# Shaping a minibinder against a DUF4065 protein

The target is a DUF4065 domain-containing protein from Lichenibacterium.

Target sequence: MSERGTLSFRIELPGGQARLRELVLHVCTRCGDAERFGKVKLNKILWRADFKAFAERRLPVTGRTYQKLAAGPAPLEMPLVLAELEAEGSIAFSRREMADGYIELRPIAKAAPSLRAFSPDDIDYVEEAIRFYWSMSATQASDLSHGVAWRSRKFLDPIPYEAAFLSDVRMAAEERLRFGAMAAAKGWTTL

Starting binder: SDDDDITSSEFFELLAEKAEKNDADLSIDVDEDGDIVFRIRRKSDGQTLVVVQRVDGTWEIYVVD

Predicted complex (target, then binder):
């Protein structure tokens, strides 16, 4: 989105897409001993890190575009990044049947990440997200990711980083009607 | 009544549609007081509709020309 939007669906940072690639390796390394870890939790860890960082400091960690999917928000580029890492031998997938019959696809890091593009503060957000989800199932992590920001979009839409500011506070009908009347009085097209 | 209230998600959608129909930019920010500020700025004349969701749950609505 060139000059027209003030909503940020992607934020360019040093390293570009390599930031996502290296954080995938980092998270997979750090979660190697986790009882439960797979592609769903990987996406939720990065979602939390990116949106919490943006909300608190106005700058995300990867800056990638997140899409509204059924299991919650996920980076648009994640399937491509995982496929590239697998093809080059930097990750491998391990399959494990869980007690409830769920098949966990765990990405296992086979190469060390390069973290030189990240500040210590960047990594702190990622580590906090790892700790937050550590003991959760994929279902629990997915459920938590269906918050206001996810709900604010139509299915498959990109989610702007500013959606991190939204809340569940309701707007009373009186205030909504007052906004509509003011907008109409100023010549704005009504919906 | 409560049945006519809208959620934050519905309000954001309304603003996004209004901004598109009026060729306007939409922004969302949090100010120094922690209040959420929605702005839609019409590109043709710069007129901006502002909606502030205050921390105490009250709302402020105004226009900037």
């Amino acid at each position: 989105m060139s000059e027209r939007g003030t909503l940020s669906f992607r934020i360019e940072l040093p390293g570009g897409q390599a930031r996502l690639r290296e954080l995938v390796l980092h998270v997979c390394t750090r979660c190697g001993d986790a009882e439960r870890f797979g592609k769903v939790k990987l996406n939720k860890i990065l979602w939390r890190a990116d949106f919490k960082a943006f909300a608190e400091r106005r700058l995300p960690v990867t800056g990638r575009t997140y899409q509204k999917l059924a299991a919650g928000p996920a980076p648009l580029e994640m399937p491509l990044v995982l496929a590239e890492l697998e093809a080059e031998g930097s990750i491998a997938f391990s399959r494990r049947e869980m007690a409830d019959g769920y098949i966990e696809l765990r990405p296992i890091a086979k190469a060390a990440p390069s973290l030189r593009a990240f500040s210590p503060d960047d990594i702190d957000y990622v580590e906090e997200a790892i700790r937050f989800y550590w003991s959760m199932s994929a279902t629990q992590a997915s459920d938590l990711s269906h918050g206001v920001a996810w709900r604010s979009r139509k299915f498959l839409d990109p989610i702007p980083y500013e959606a991190a500011f939204l809340s569940d506070v309701r707007m009373a009908a009186e205030e909504r009607l007052r906004f509509g009347a003011m907008a109409a009085a100023k010549g704005w097209t009504t919906l | 009544s409560d049945d006519d209230d809208i959620t934050s998600s519905e309000f954001f959608e309304l603003l996004a549609e209004k901004a598109e129909k009026n060729d306007a930019d939409l922004s969302i920010d949090v100010d120094e007081d922690g209040d959420i500020v929605f702005r839609i700025r019409r590109k043709s004349d710069g007129q901006t509709l502002v909606v502030v969701q205050r921390v105490d749950g009250t709302w402020e609505i105004y226009v900037v020309d």

All structures and outcomes here are computed predictions, not laboratory measurements.

## The binder's sheet and N-terminal loop

Q: What do p.Asp4Thr, p.Ala24Leu and p.Gln47Tyr do to the starting binder, our first baseline?

A: Predicted binding is much weaker. On binder strand 3, Tyr47 lies against the target's Lys186 and Trp188 but lacks glutamine's hydrogen bond to Trp188. Binder Thr4 and Leu24 keep their predecessors' contacts, so the missing bond, or crowding around that tryptophan, may be responsible.

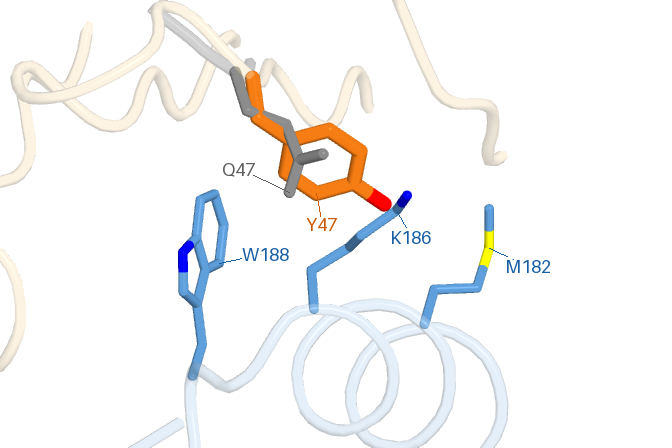
The p.Gln47Tyr swap beside target Met182, Lys186 and Trp188, with the old side chain gray, the new orange and target residues blue. The close-ups each come from a single predicted structure, whose polar contacts are dashed; the discussion ignores those that don't recur across predictions.

Q: How does the baseline respond to p.Asp5Leu, p.Ile6Glu and p.Glu17Met?

A: It is predicted to bind worse. The binder's loop loses its hydrogen bonds to target Arg170, Met171 and Ala173, while binder Met17 still meets target Leu191. Loosening the loop is the likelier cost.

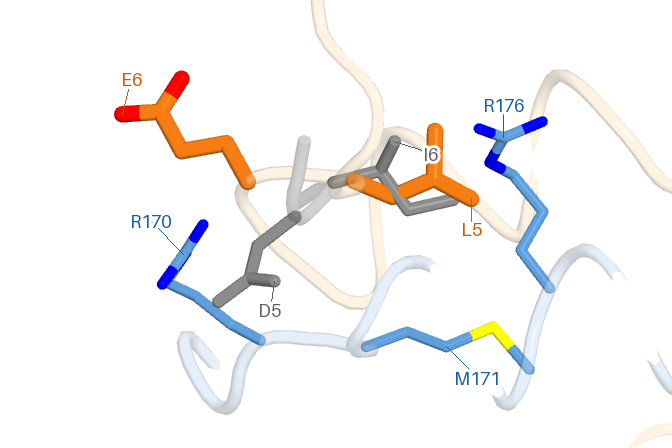
The swaps p.Asp5Leu and p.Ile6Glu near target Arg170, Met171 and Arg176, with the old binder overlaid on the new pose.

## The binder's helix and its neighbors

Q: What follows from p.Asp2Pro, p.Ala16Glu and p.Lys18Met?

A: This design outperforms the baseline in silico and replaces it. On the binder's helix, Glu16 forms a salt bridge with target Arg153, where alanine had no stable partner. Binder Met18 gives up lysine's hydrogen bond to target Thr189 but stays against Phe179 and Trp188, whose rings may prefer an uncharged neighbor. Binder Pro2 only grazes the target. No swap can be credited alone.

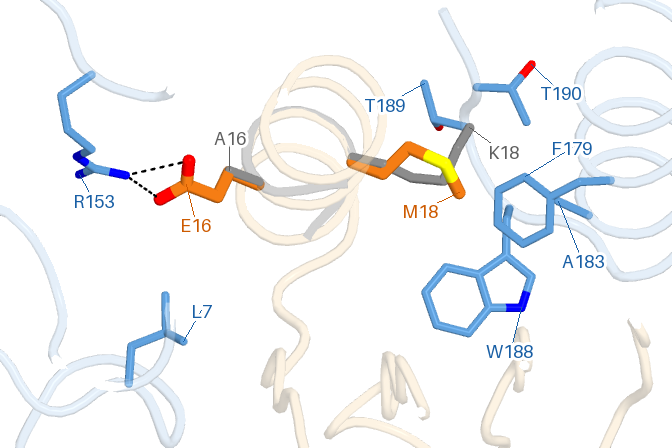
The swaps p.Lys18Met and p.Ala16Glu with target Arg153, Phe179 and Trp188.

Q: Where do p.Asp5Pro, p.Ser8Met and p.Ile28Val take us?

A: To weaker predicted binding. Proline has neither a backbone NH nor a polar side chain, and binder position 5 loses its hydrogen bonds to target Arg170 and Ala173. Binder Met8 also lacks serine's bonds to target Ser167 and Val169, whereas binder Val28 keeps the same partners. Again the loop seems less secure.

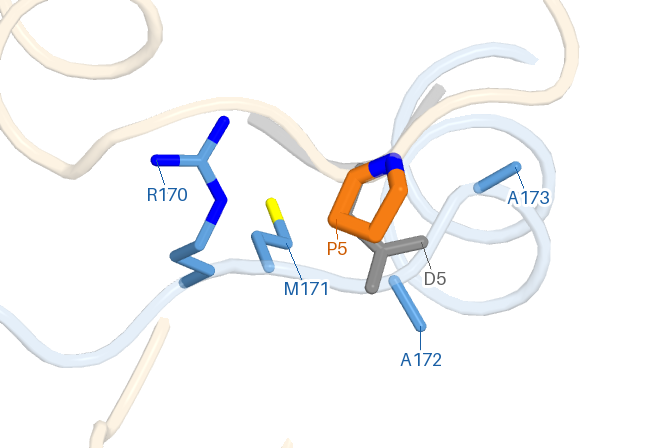
The p.Asp5Pro swap beside target Arg170 through Ala173.

Q: And p.Ser8Met combined with p.Glu13Leu, p.Val30Lys and p.Ile61Phe?

A: Predicted binding is stronger, and all four swaps join the baseline. On binder strand 4, Phe61 retains target Arg178, Phe179 and Met182 and also reaches Met171 and Glu175, plausibly filling the space better. Binder Leu13 settles against target Ser152 and Arg153. Binder Met8 contacts target Leu166, this time keeping the backbone bond to Val169, and binder Lys30 preserves valine's contacts. The gain belongs to the combination.

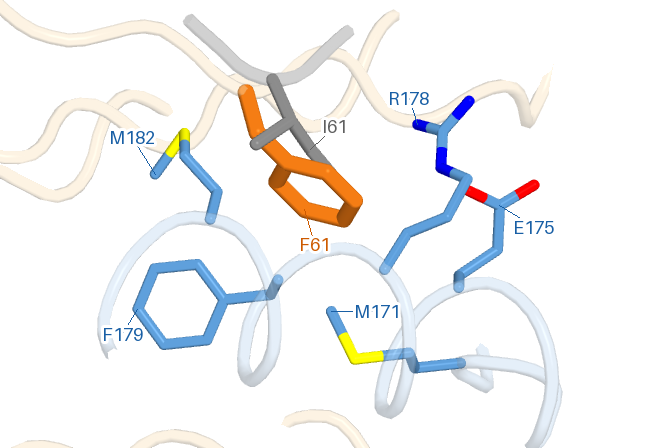
The p.Ile61Phe swap among target Met171, Glu175, Arg178, Phe179 and Met182.

Q: What happens with p.Phe11Tyr, p.Leu14Phe, p.Asp29Glu and p.Ile40Val?

A: The design is predicted to bind far worse. Binder Tyr11 loses target Phe179, perhaps because a hydroxyl suits this nonpolar spot poorly, although binder Phe14 now reaches that ring. Binder Glu29 drops the salt bridge to target Arg58, while binder Val40 stays on target Trp188.

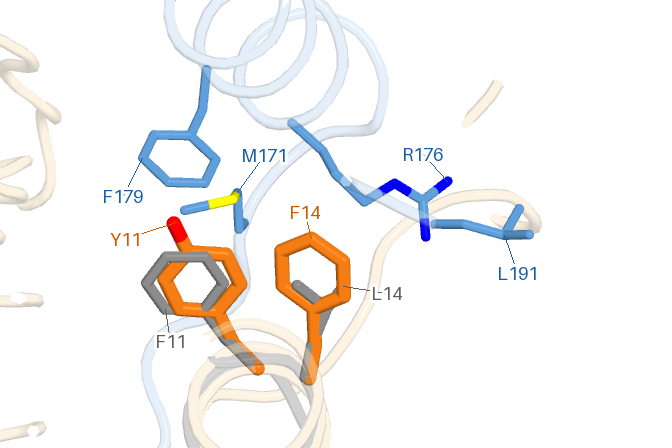
The swaps p.Phe11Tyr and p.Leu14Phe with target Met171, Arg176, Phe179 and Leu191.

## The edges of the interface

Q: How do p.Ile6Lys, p.Glu16Trp, p.Asp29Met and p.Ile36Met fare?

A: They underperform in silico. The salt bridges to target Arg153 and Arg58 disappear, and binder Lys6 keeps its backbone bond to target Met171 but no longer nestles against it. Binder Met36 moves from target Leu166 to Phe165. New contacts from binder Trp16 to target Leu7 and Phe9 apparently cannot compensate.

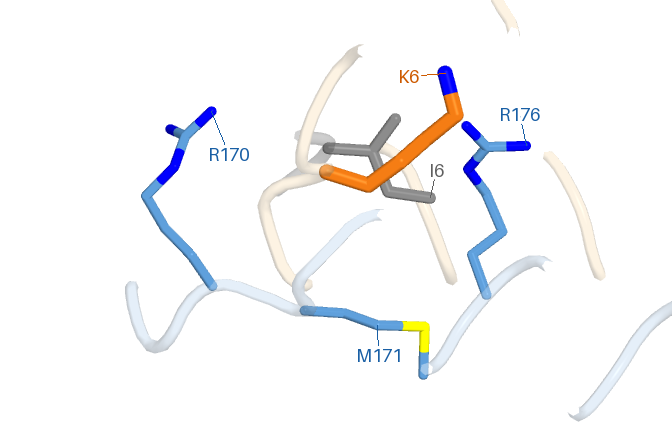
The p.Ile6Lys swap near target Arg170, Met171 and Arg176.

Q: What about p.Asp4Trp, p.Asn22Val, p.Trp59Val and p.Tyr62Asp?

A: Predicted binding is far weaker. Binder Trp59 spans target Val169, Arg170, Met171 and Glu175; of these, the small valine keeps only Met171. Binder Val22 cannot make asparagine's hydrogen bond to target Thr189. Either loss could matter, whereas binder positions 4 and 62 remain peripheral.

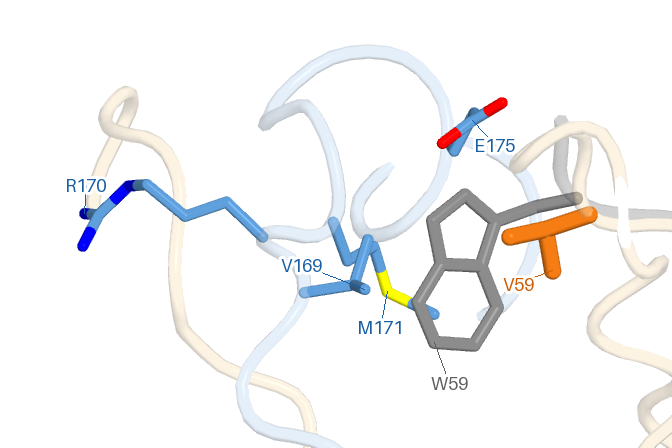
The p.Trp59Val swap with target Val169, Arg170, Met171 and Glu175.

Q: What would you expect from p.Asn22Met, p.Asp29Gln and p.Arg42Val?

A: This design is predicted to bind worse. At the end of the binder's helix, Met22 still touches target Trp188 and Thr189 but loses the hydrogen bond to the latter's backbone, a plausible cost. Binder Gln29 forfeits the bridge to target Arg58, and binder Val42 remains against target Trp188.

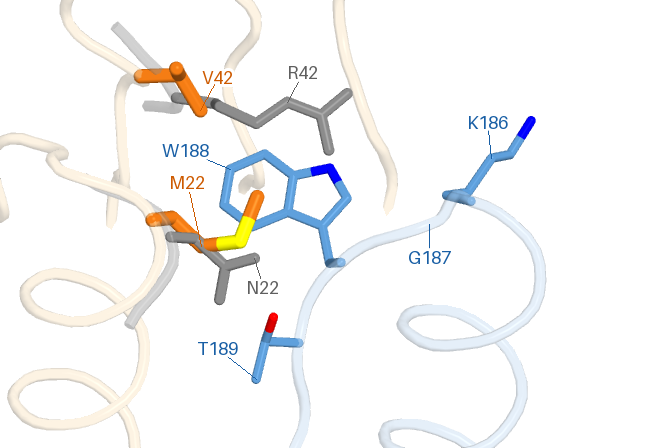
The swaps p.Asn22Met and p.Arg42Val beside target Lys186 through Thr189.

## Around target Met171 and Leu166

Q: How does a design with p.Thr7Tyr, p.Phe11Ser and p.Asp29Gln compare?

A: It underperforms the baseline in silico. Binder Ser11 seems too small to replace a ring lying against target Met171 and Phe179. Binder Tyr7 gains target Asp168 and Arg170, while the bridge to target Arg58 goes again.

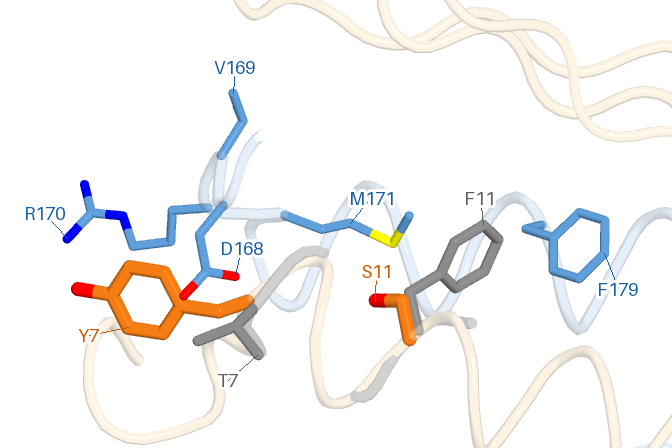
The swaps p.Thr7Tyr and p.Phe11Ser with target Asp168, Arg170, Met171 and Phe179.

Q: What comes of p.Asp4Leu, p.Phe12Asp, p.Asn22Ser and p.Leu26Met?

A: Predicted binding is much weaker, and the binder shifts on the target. Binder Phe12 sits among target Leu7, Ser152, Pro160 and Leu166, a largely nonpolar patch that probably rejects aspartate's charge. Hydrogen bonds to target Thr6, Arg170, Met171 and Thr189 also vanish, so the damage is widespread.

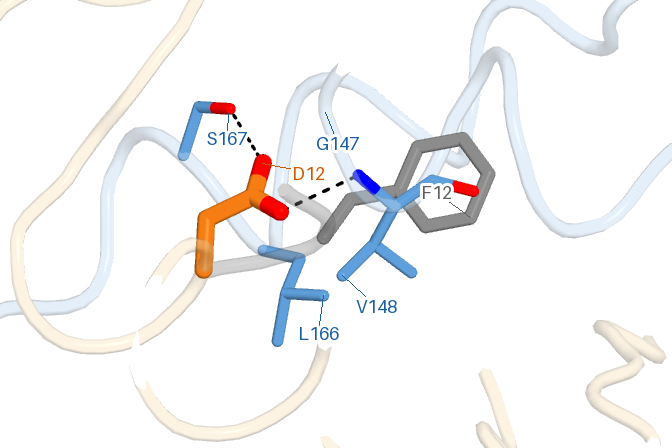
The p.Phe12Asp swap near target Val148, Leu166 and Ser167, with the old binder overlaid on the new pose.

Q: Suppose the swaps are p.Thr7Ala, p.Leu14Lys, p.Ile36Val and p.Phe38Lys?

A: Then predicted binding weakens. On binder strand 2, Ile36 and Phe38 both cover target Leu166; the shorter valine and charged lysine do not, and binder Met8 lets go too. Uncovering that leucine is the likely cost, since binder positions 7 and 14 hardly engage the target.

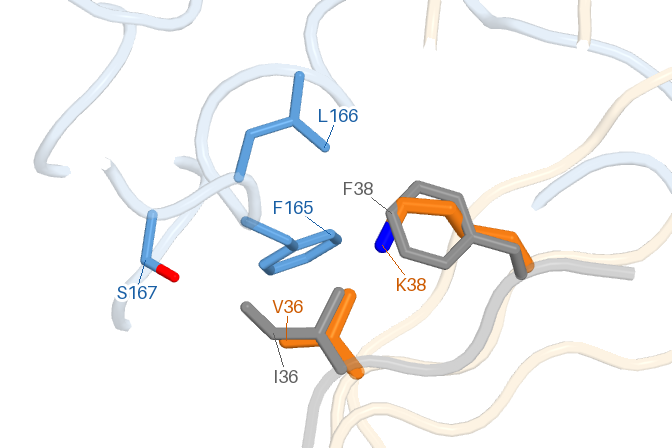
The swaps p.Ile36Val and p.Phe38Lys beside target Phe165, Leu166 and Ser167.

Q: What is the effect of p.Ser9Ile, p.Phe12Trp, p.Ile36Leu and p.Arg41Met?

A: The design is predicted to bind worse. Binder Ile9 lacks the hydroxyl that bonds to the backbone of target Val148. Binder Trp12 gains target Ala163 but loses Leu7, and binder Leu13 leaves target Ser152 and Arg153, suggesting the larger ring fits awkwardly. Binder Leu36 trades target Leu166 for Phe165.

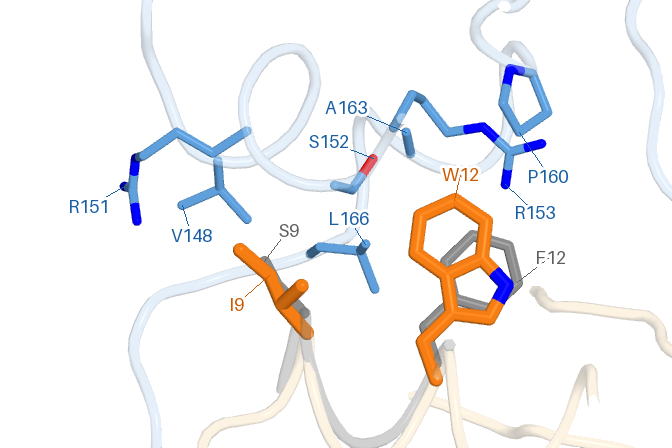
The swaps p.Phe12Trp and p.Ser9Ile among target Val148, Ser152, Pro160, Ala163 and Leu166.

## The binder's outer strands

Q: Where do p.Ile6Trp, p.Met18Leu, p.Arg41Tyr and p.Phe61Leu leave us?

A: With weaker predicted binding. Binder Leu61 falls short of target Met171 and Glu175, which supports a role for phenylalanine's reach. Binder Trp6 and Leu18 retain their partners and Tyr41 gains target Arg4, but hydrogen bonds to target Val148 and Val169 are lost elsewhere.

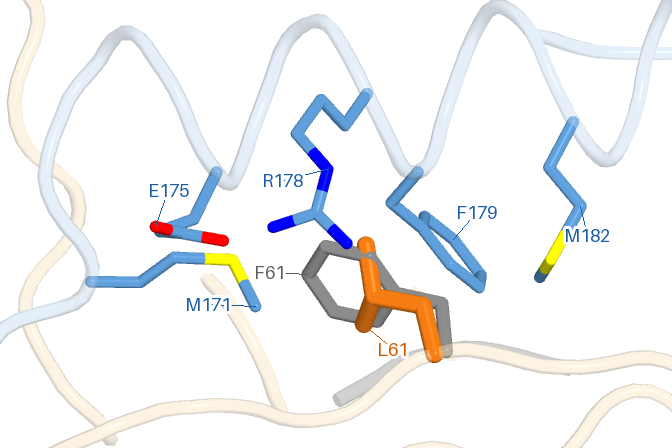
The p.Phe61Leu swap with target Met171, Glu175, Arg178, Phe179 and Met182.

Q: How about p.Lys21Arg, p.Ile28Val and p.Asp29Asn?

A: Predicted binding is essentially unchanged, and the baseline stays. Binder Arg21 keeps target Leu191, binder Val28 withdraws from target Leu7 and Phe165, and binder Asn29 loses the bridge to target Arg58. That bridge therefore looks dispensable, and is a poor sole explanation for earlier setbacks.

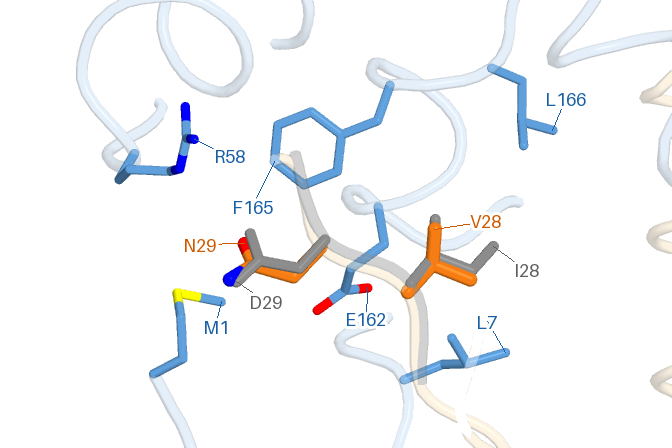
The swaps p.Ile28Val and p.Asp29Asn near target Leu7, Arg58, Glu162 and Phe165.

Q: What do p.Asp5Glu, p.Leu15His, p.Ile28Glu and p.Phe61Leu produce?

A: A design that underperforms heavily in silico. Binder His15 and Phe11 both lose target Phe179, and binder Leu61 this time misses target Arg178 and Met182. Binder Glu5 drops the hydrogen bonds aspartate made. A new salt bridge from binder Glu28 to target Arg153 apparently cannot offset these losses.

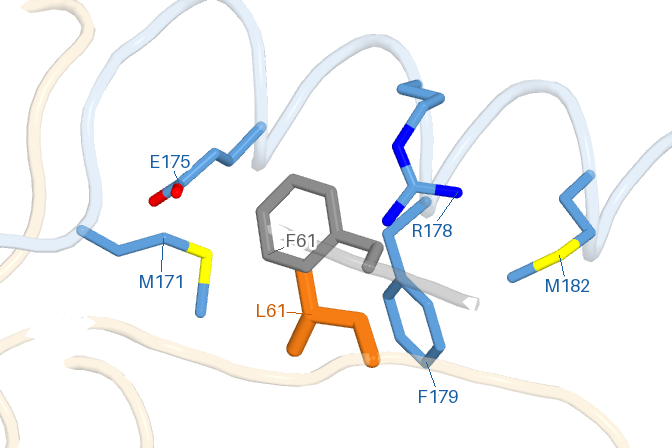
The p.Phe61Leu swap amid target Met171, Glu175, Arg178, Phe179 and Met182.

## The whole interface

The best design carries p.Asp2Pro, p.Ser8Met, p.Glu13Leu, p.Ala16Glu, p.Lys18Met, p.Val30Lys and p.Ile61Phe. It is predicted to bind better than the start, with a confidently modelled interface.

Final binder: SPDDDITMSEFFLLLEEMAEKNDADLSIDKDEDGDIVFRIRRKSDGQTLVVVQRVDGTWEFYVVD

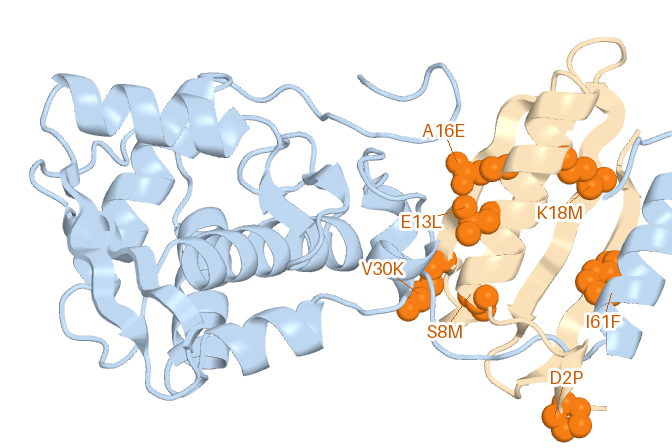
The final complex, with the target pale blue, the binder pale orange and the changed side chains as orange spheres.

What does this target want? Because the swaps come in groups, each preference is an inference. The predictions favor nonpolar cover for the target's Leu166, Met171, Phe179 and Trp188. On the binder, that means phenylalanine at 11, 12, 38 and 61, tryptophan at 59, and aliphatic side chains such as Met8, Leu15, Met18 and Ile36.

Around this core, they favor hydrogen bonds from binder Asp5, Ser9, Asn22, Gln47 and the backbone of Ile6, with Leu13 and Glu16 facing target Arg153. Binder positions 21, 28 and 29 appear to tolerate some conservative swaps. The predictions disfavor putting charged or polar groups into the core, shrinking its aromatic rings, and replacing those hydrogen-bonding side chains with greasy ones.